The target is aminoglycoside 6'-N-acetyltransferase I from Actinomycetes.

Target sequence: MANRLGKFVIRRARAEDLDALHAMQDAAGHPRWGGDALQSSGHRVVQVALLGGALVGAGKTHLHREPDGPAPAGHYLGGVVVHPRFRRQGVGAGLTLARLDWIWERAESAYYFTNERNTASLRMHSRLGFAEIARRPSFHGVPADDPLSQLVLFRAAR

Starting minibinder sequence: MSKEQKELLKLVKEGGKQREIIQANEGKPPNPEKFDKAIKDASVETLKKILKKQVKDFKAYLDNVDNEEQKKNLKKHIKKAEKLLKK

Predicted complex (target, then binder):
């Protein structure tokens, strides 16, 4: 049991990771993030997951400085992508926990939103204590994927 | 199609491209087919409503833009849209 979790390392992204990130995003069928997306700061973190030196996932946070209706100002879990061959090995959860640790150093609440049909993301984040606080066609300028569906906004406390 | 409708549609389409980039940056799959269907035969009133929403969304997103080129494009779209909506 103890050694079945796979061994991956999560660290902050570096500029040198860009080509590997794009290759992983291509393999996942995910659009590429821009090069600036790799820059961490006091306002956000970008993290990568490595297995045997290979980049197998990435995740980032966003700081929204202004509220948007029911969506508070604060630190949000942003985009995450995991190489499809490394799903169900805890990479997504690890990236989420690492980003939450970074947020907990700075805030007592973390937020995230996703399309209401993304059941895998909803299930994972529910296990981490996220509770629904609102539904809307867009939050902080990010629209749902179609006009007949909504984003669901969640909050977790430290 | 009227001159006003053509002008609005062109700008709404430009905003649609930025919307897709925002969705991708946030790990959300775009649905351009539904967007394109909604605007293809939209009235001037509907196009103005969509353009107003784009302005609101893009202003809200500016703090989390991932690169300077996108930031410039969002600001440019907002300026064009606000000017057109005043007419």

All structures and binding outcomes described here are computed predictions, not experimental measurements.

## Candidate 1

The K28V, K34L and N64Y variant is predicted to bind far better than the starting design and becomes the current lead. In a binder loop, Val28 gives up lysine's hydrogen bond to the target's Phe113 backbone but packs against Phe113, Val142 and Leu151, a nonpolar patch suited to valine. Binder Tyr64 reaches target His140, while Leu34 loses a salt bridge to target Asp146. Improved packing plausibly outweighs the lost polar contacts.

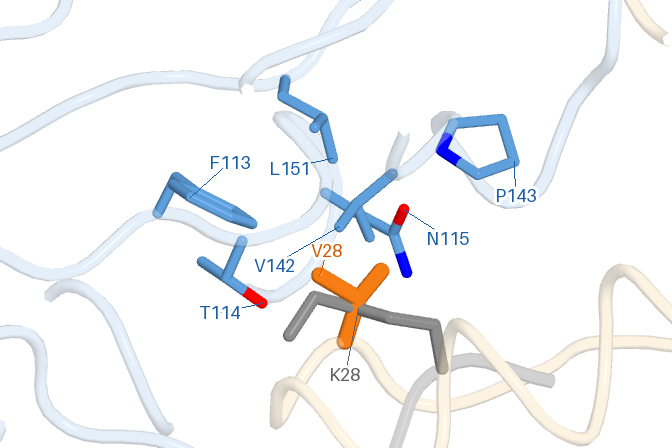
K28V near target Phe113, Val142 and Leu151, with the old side chain gray, the new one orange and target residues blue. Throughout, dashed lines are the polar contacts of just the one model drawn; the discussion ignores those that don't recur across predictions.

## Candidate 2

Under V28L, K53I and D66K, the modelled interface becomes much weaker. Binder Leu28 keeps target Phe113 but loses Val142 and Leu151, suggesting that shape matters as well as hydrophobicity. In helix 3, Ile53 forfeits lysine's contacts with target Pro137 and Ser138. A new salt bridge from binder Lys66 to target Asp36 does not compensate.

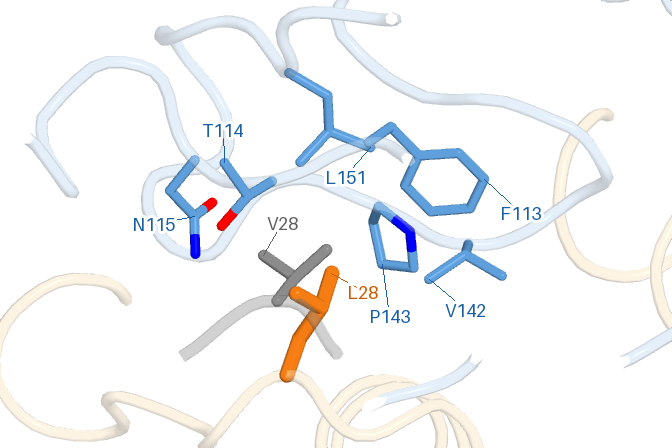
V28L beside target Phe113, Thr114, Val142 and Leu151.

## Candidate 3

With Q23E, V28I and K53H, predicted affinity falls sharply. No reliable binding arrangement emerges, so new contacts cannot explain the result. In the current lead, these binder positions hydrogen-bond to the target's Pro143 and Ala144 backbone, occupy the Phe113 patch and engage Ser138, respectively.

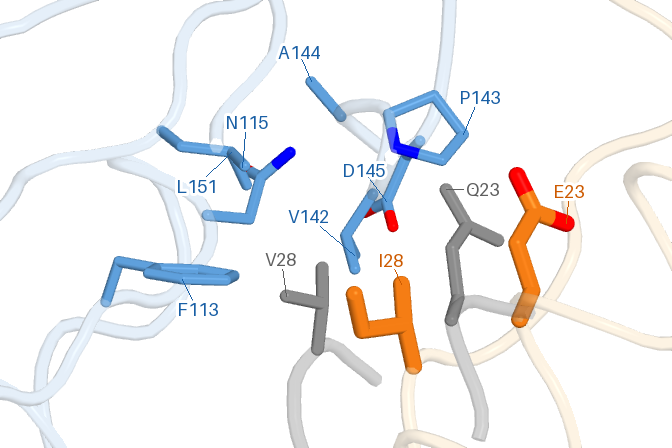
V28I and Q23E with target Phe113, Val142, Pro143 and Ala144.

## Candidate 4

Carrying E26M, D57S and Y64S, the binder underperforms the current lead in the prediction. Met26, in helix 1, still rests against target His62 and Val142 but drops glutamate's hydrogen bond to target His64. Binder Ser57 bonds to the target's Gly141 backbone instead of Ser138. Binder Ser64 bonds to target His64 but loses His140, probably for lack of tyrosine's reach.

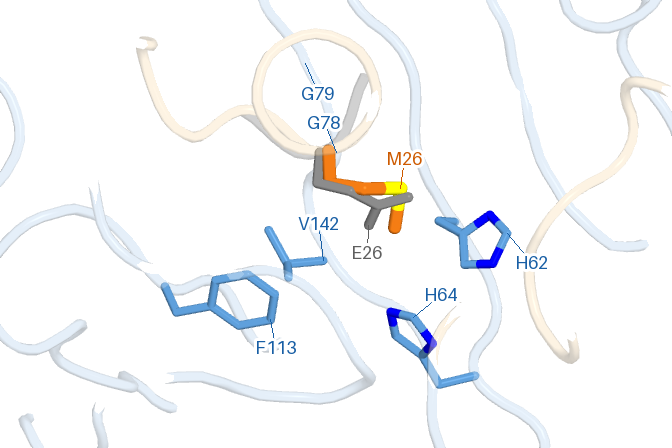
E26M among target His62, His64 and Val142.

## Candidate 5

With A24S, E26K, A60G and D66F in place, the binder is expected to fall far short of the current lead. Its Lys26 hydrogen-bonds to target His62 but brings positive charge toward target Lys60, a possible penalty. Binder Ser24 exchanges packing on target His30 for a backbone bond to Trp33. Binder positions 60 and 66 only graze the target, before and after.

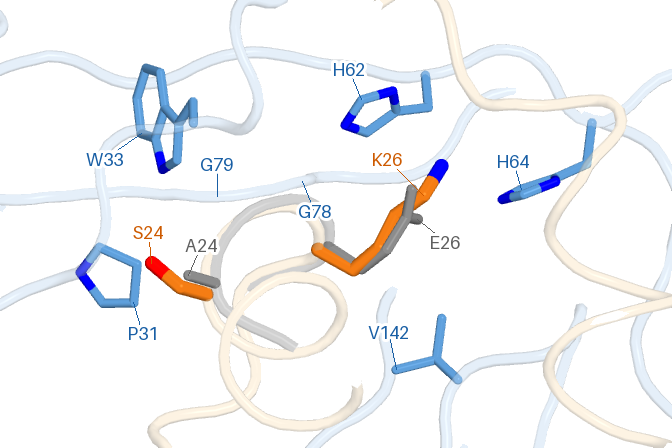
E26K and A24S near target Pro31, Trp33, His62 and Val142.

## Candidate 6

A24K with E26N is a predicted improvement and becomes the current lead. Where alanine only packed, binder Lys24 hydrogen-bonds to the target's Gly29 backbone and, through its own backbone, to His30, while staying against Pro31. Binder Asn26 retains its packing and bonds to target His62 instead of His64. The added bonds may explain the gain, although neither substitution is tested alone.

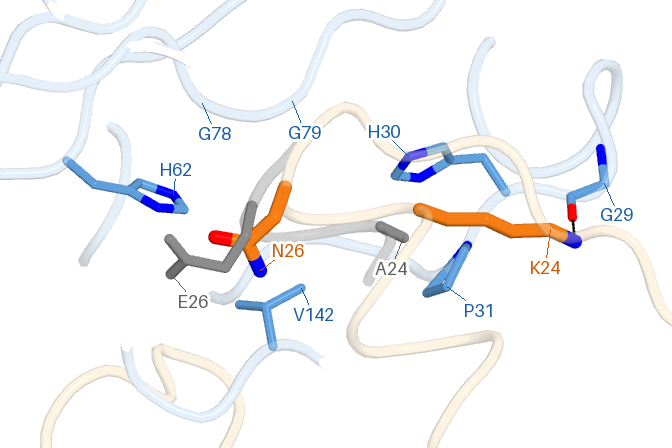
E26N and A24K with target Gly29, His30, Pro31 and His62.

## Candidate 7

The Q18A and A60G variant is predicted to bind about as well as the current lead, which is retained. Binder position 18 has no lasting target contact as either residue, and position 60 merely brushes target His140 and Gly141. Trimming these peripheral side chains appears to cost little.

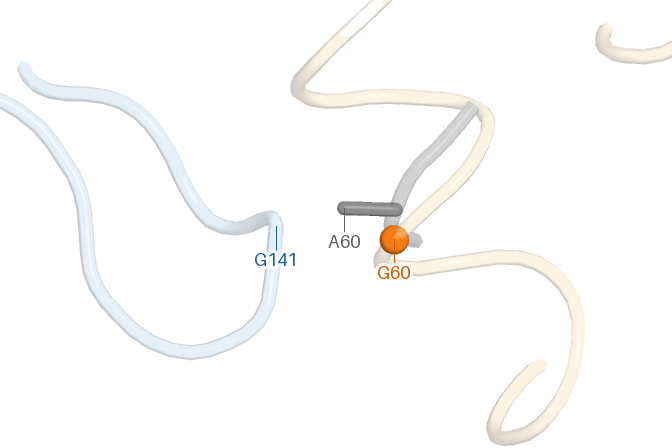
A60G beside target Gly141.

## Candidate 8

Under N26E, V44P, A60G and D66E, the computed interface becomes stronger, and this candidate becomes the current lead. The restored binder Glu26 keeps the hydrogen bond to target His62 and adds a salt bridge to Lys60, which neutral asparagine cannot form. Binder Glu66 preserves aspartate's pairing with target Arg44, while Pro44 and Gly60 of the binder make little or no contact. Binder Tyr64 also gains contacts with target His62 and His140, so the benefit may be shared.

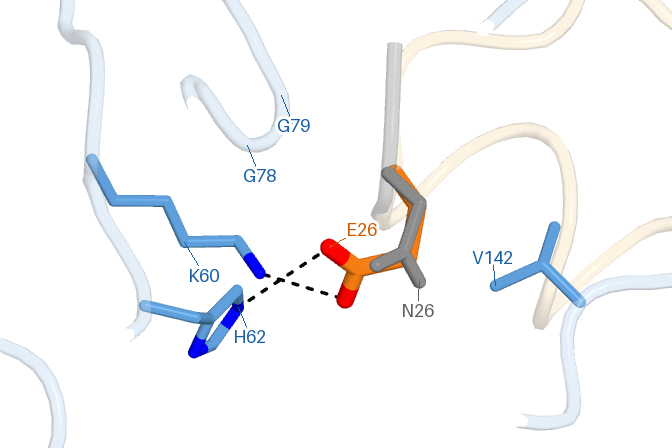
N26E near target Lys60, His62 and Val142.

## Candidate 9

With I22T, E26I, P29L and I50E, predicted affinity drops steeply. Binder Ile26 gains packing on target Phe113, but its nonpolar side chain cannot keep the bonds to Lys60 and His62. The polar Thr22 and Glu50 loosen the binder's hold on target Val142, Pro143 and Pro147, and binder Leu29 loses proline's contact with target Asn118. Polarity seems mismatched in both directions.

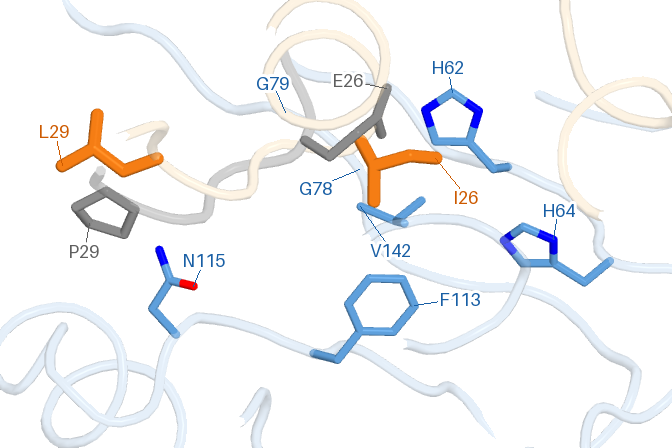
E26I and P29L with target His62, Phe113, Asn115 and Val142.

## Candidate 10

Bearing F35L, D57E, Y61W and Y64R, the binder is predicted to perform far below the current lead. Its placement is too uncertain to assign new contacts. In the current lead, binder Asp57, Tyr61 and Tyr64 line the target loop from Ser138 to Pro143, and Phe35 lies against target Asp145. Altering them together may spoil that fit.

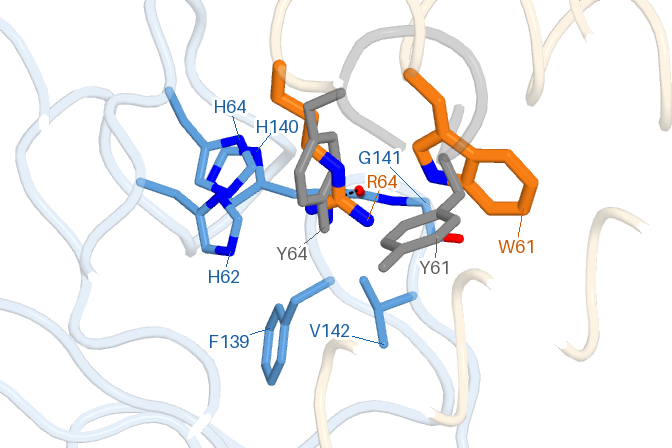
Y64R and Y61W near target His62, His64, His140 and Val142.

## Candidate 11

With I22V and L34H in place, the binder appears to match the current lead in predicted binding, and neither substitution is kept. The smaller Val22 loses target Pro143 but still covers Val142, apparently enough nonpolar contact here. In binder helix 2, His34 leans on target Arg117 instead of Asp145, suggesting an adaptable position.

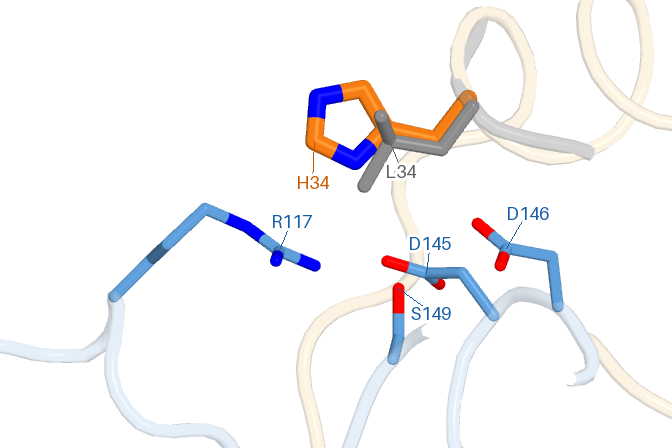
L34H with target Arg117, Asp145 and Asp146.

## Candidate 12

R19F, N31D, D57S and E66D together give a predicted regression from the current lead. Binder Phe19 keeps target Pro143 but cannot replace arginine's salt bridge to Asp145, and binder Ser57 again loses target Ser138. These losses seem to outweigh a new salt bridge from binder Asp31 to target Arg117. Binder Asp66 maintains the pairing with target Arg44.

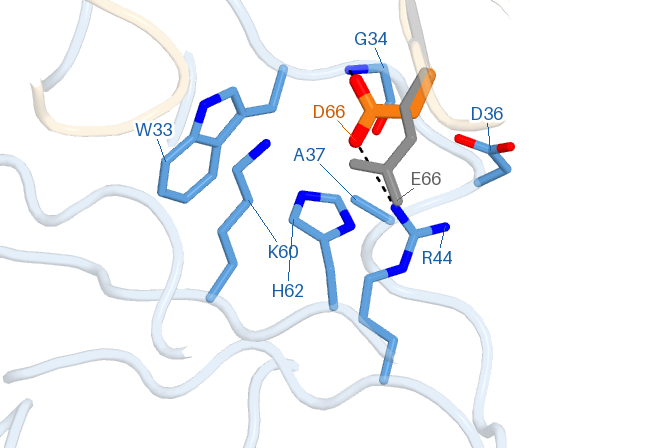
E66D beside target Gly34, Ala37 and Arg44.

## Candidate 13

The E26S, N31I, K53V and D57S variant is predicted to bind much worse than the current lead. Binder Ser26 touches only target Val142, losing Lys60 and His62. Binder Val53 leaves target Pro137, and Ser57 gives up target Ser138. The shorter side chains probably cannot reach their former partners, and added packing from binder Ile31 on target Asn115 does not offset this.

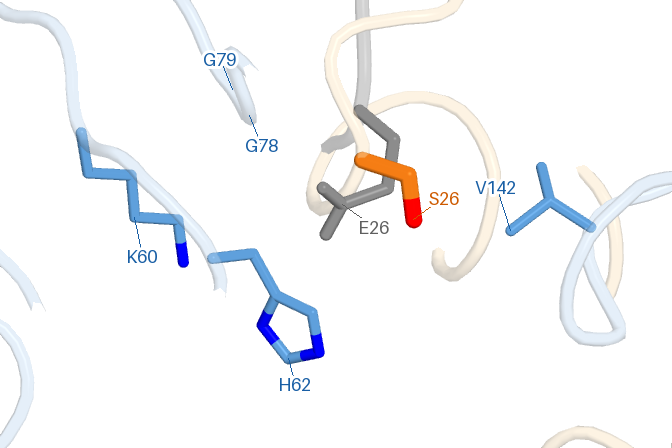
E26S near target Lys60, His62 and Val142.

## Candidate 14

Under Q23E, K24Q, F35L and K53R, the predicted interface becomes far weaker. The model settles on no dependable pose, leaving the cause uncertain. In the current lead, binder Gln23 hydrogen-bonds to target Asp145 and the Pro143 backbone. Glutamate cannot normally donate such bonds and could repel Asp145, which would also fit candidate 3.

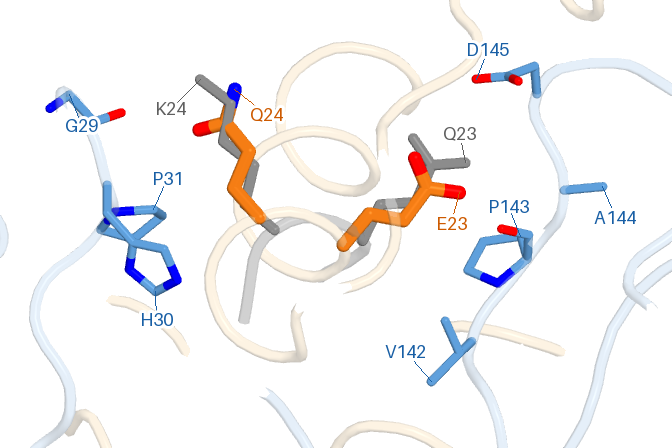
K24Q and Q23E laid onto the earlier design's pose, with target His30, Pro31, Pro143 and Asp145.

## Candidate 15

With R19F and E66W, computed affinity goes down substantially. Binder Phe19 again loses the salt bridge to target Asp145. Binder Trp66 packs on target Trp33, abandoning Ala37 and the salt bridge to Arg44. Aromatic packing appears a poor exchange for these charge pairs, though their separate contributions are unresolved.

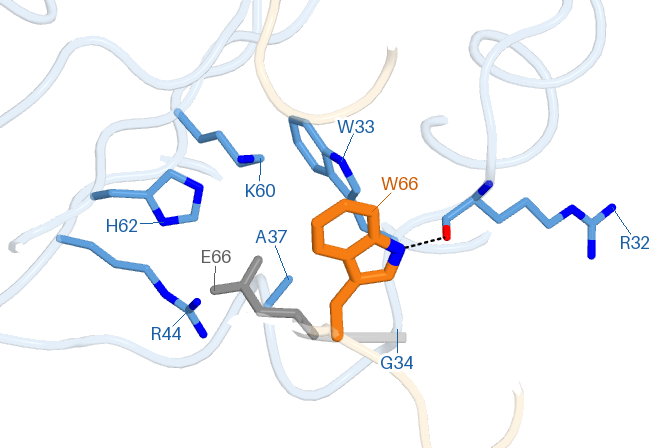
E66W with target Trp33, Ala37 and Arg44.

## Candidate 16

Given K24H, P29N and D57S, the binder underperforms the current lead by a wide predicted margin. His24 packs on target His30 and Pro31 but loses the backbone bond to His30. Binder Asn29 loses target Asn118, and Ser57 loses target Ser138. The unchanged binder Glu26 and Gly27 also lose bonds, suggesting that proline helps hold this segment in shape.

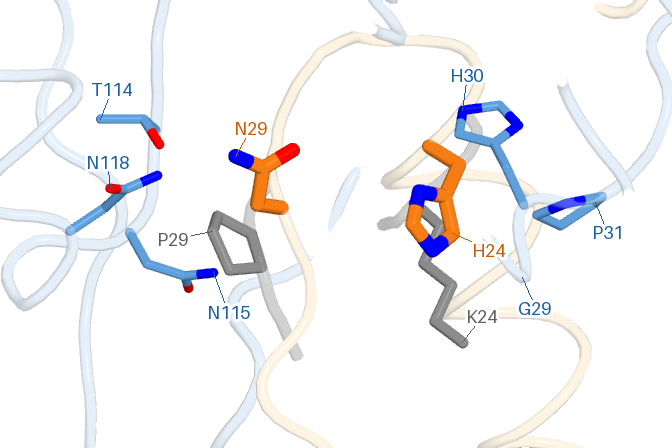
P29N and K24H near target His30, Pro31, Asn115 and Asn118.

## Candidate 17

With E26Y and A38E in place, the binder is expected to bind far less well than the current lead. Tyr26 packs broadly on target His62, His64, Phe113 and Val142 but loses the Lys60 salt bridge, and neighbouring binder Gly27 loses its bond to target Thr114. Binder Glu38 puts a negative charge where alanine rested on target Asp146. Both crowding and repulsion are plausible.

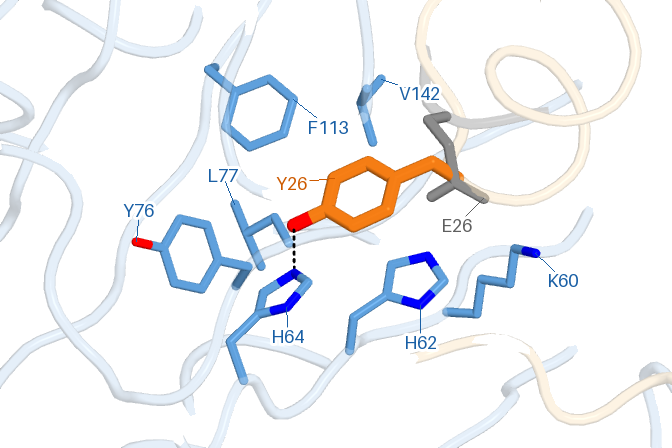
E26Y among target Lys60, His62, His64 and Phe113.

## Candidate 18

E26R, K53L, D57M and Y61L together give a large predicted regression. The binder docks differently, with Arg26 leaving target Lys60 and His62 for the Gly141 backbone. Binder Leu53, Met57 and Leu61 find new packing along the target stretch from Pro137 to Gln150. Reversing a charge and removing polar groups from helix 3 may undermine the earlier orientation.

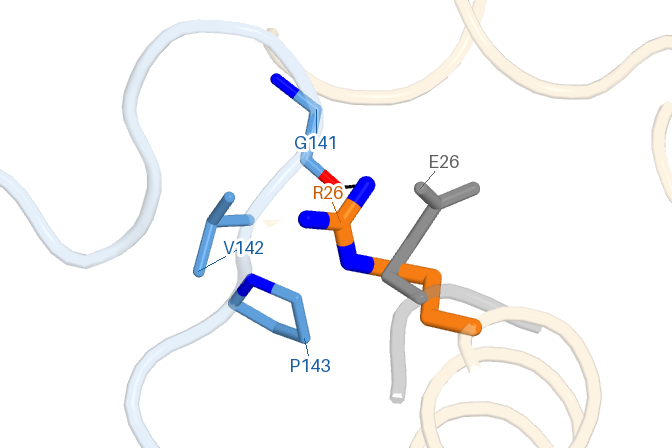
E26R with target Gly141, Val142 and Pro143, the old binder being laid onto the new pose.

## Final design and target preferences

Candidate 8 is the best design overall, with a confidently modelled interface and far better predicted binding than the start. It carries A24K, K28V, K34L, V44P, A60G, N64Y and D66E, with position 26 back at glutamate.

Final sequence: MSKEQKELLKLVKEGGKQREIIQKNEGVPPNPELFDKAIKDASPETLKKILKKQVKDFKGYLDYVENEEQKKNLKKHIKKAEKLLKK

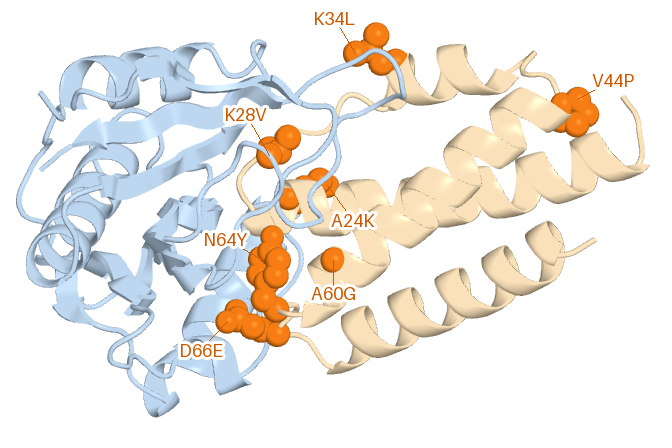
The final complex, with the target pale blue, the binder pale orange and side chains that differ from the start as orange spheres.

Because substitutions are always combined, preferences at single positions remain inferences. The predictions favor compact packing at the centre: binder Val28 against target Phe113, isoleucine or valine at 22 against target Val142, and Pro29 beside target Asn118. Binder Tyr61 and Tyr64 cover the target loop around His140 and Gly141.

Around this packing, the predictions favor matched polar groups. Binder Glu26 pairs with target Lys60 and His62, although asparagine is also accommodated, and an acidic residue at 66 meets target Arg44. Binder Arg19 and Gln23 engage target Asp145, Lys24 sits by target His30 and Pro31, and Lys53 and Asp57 hold target Pro137 and Ser138. Binder positions 18, 34 and 60 appear tolerant.

The predictions argue against enlarging binder Val28, placing basic, bulky or nonpolar residues at 26, removing the charges at 19 and 66, or replacing Lys53 or Asp57. They also disfavor glutamate at 23 or 38, beside the target's Asp145 and Asp146. Extra packing generally fails to make up for a lost salt bridge at positions 19, 26 and 66.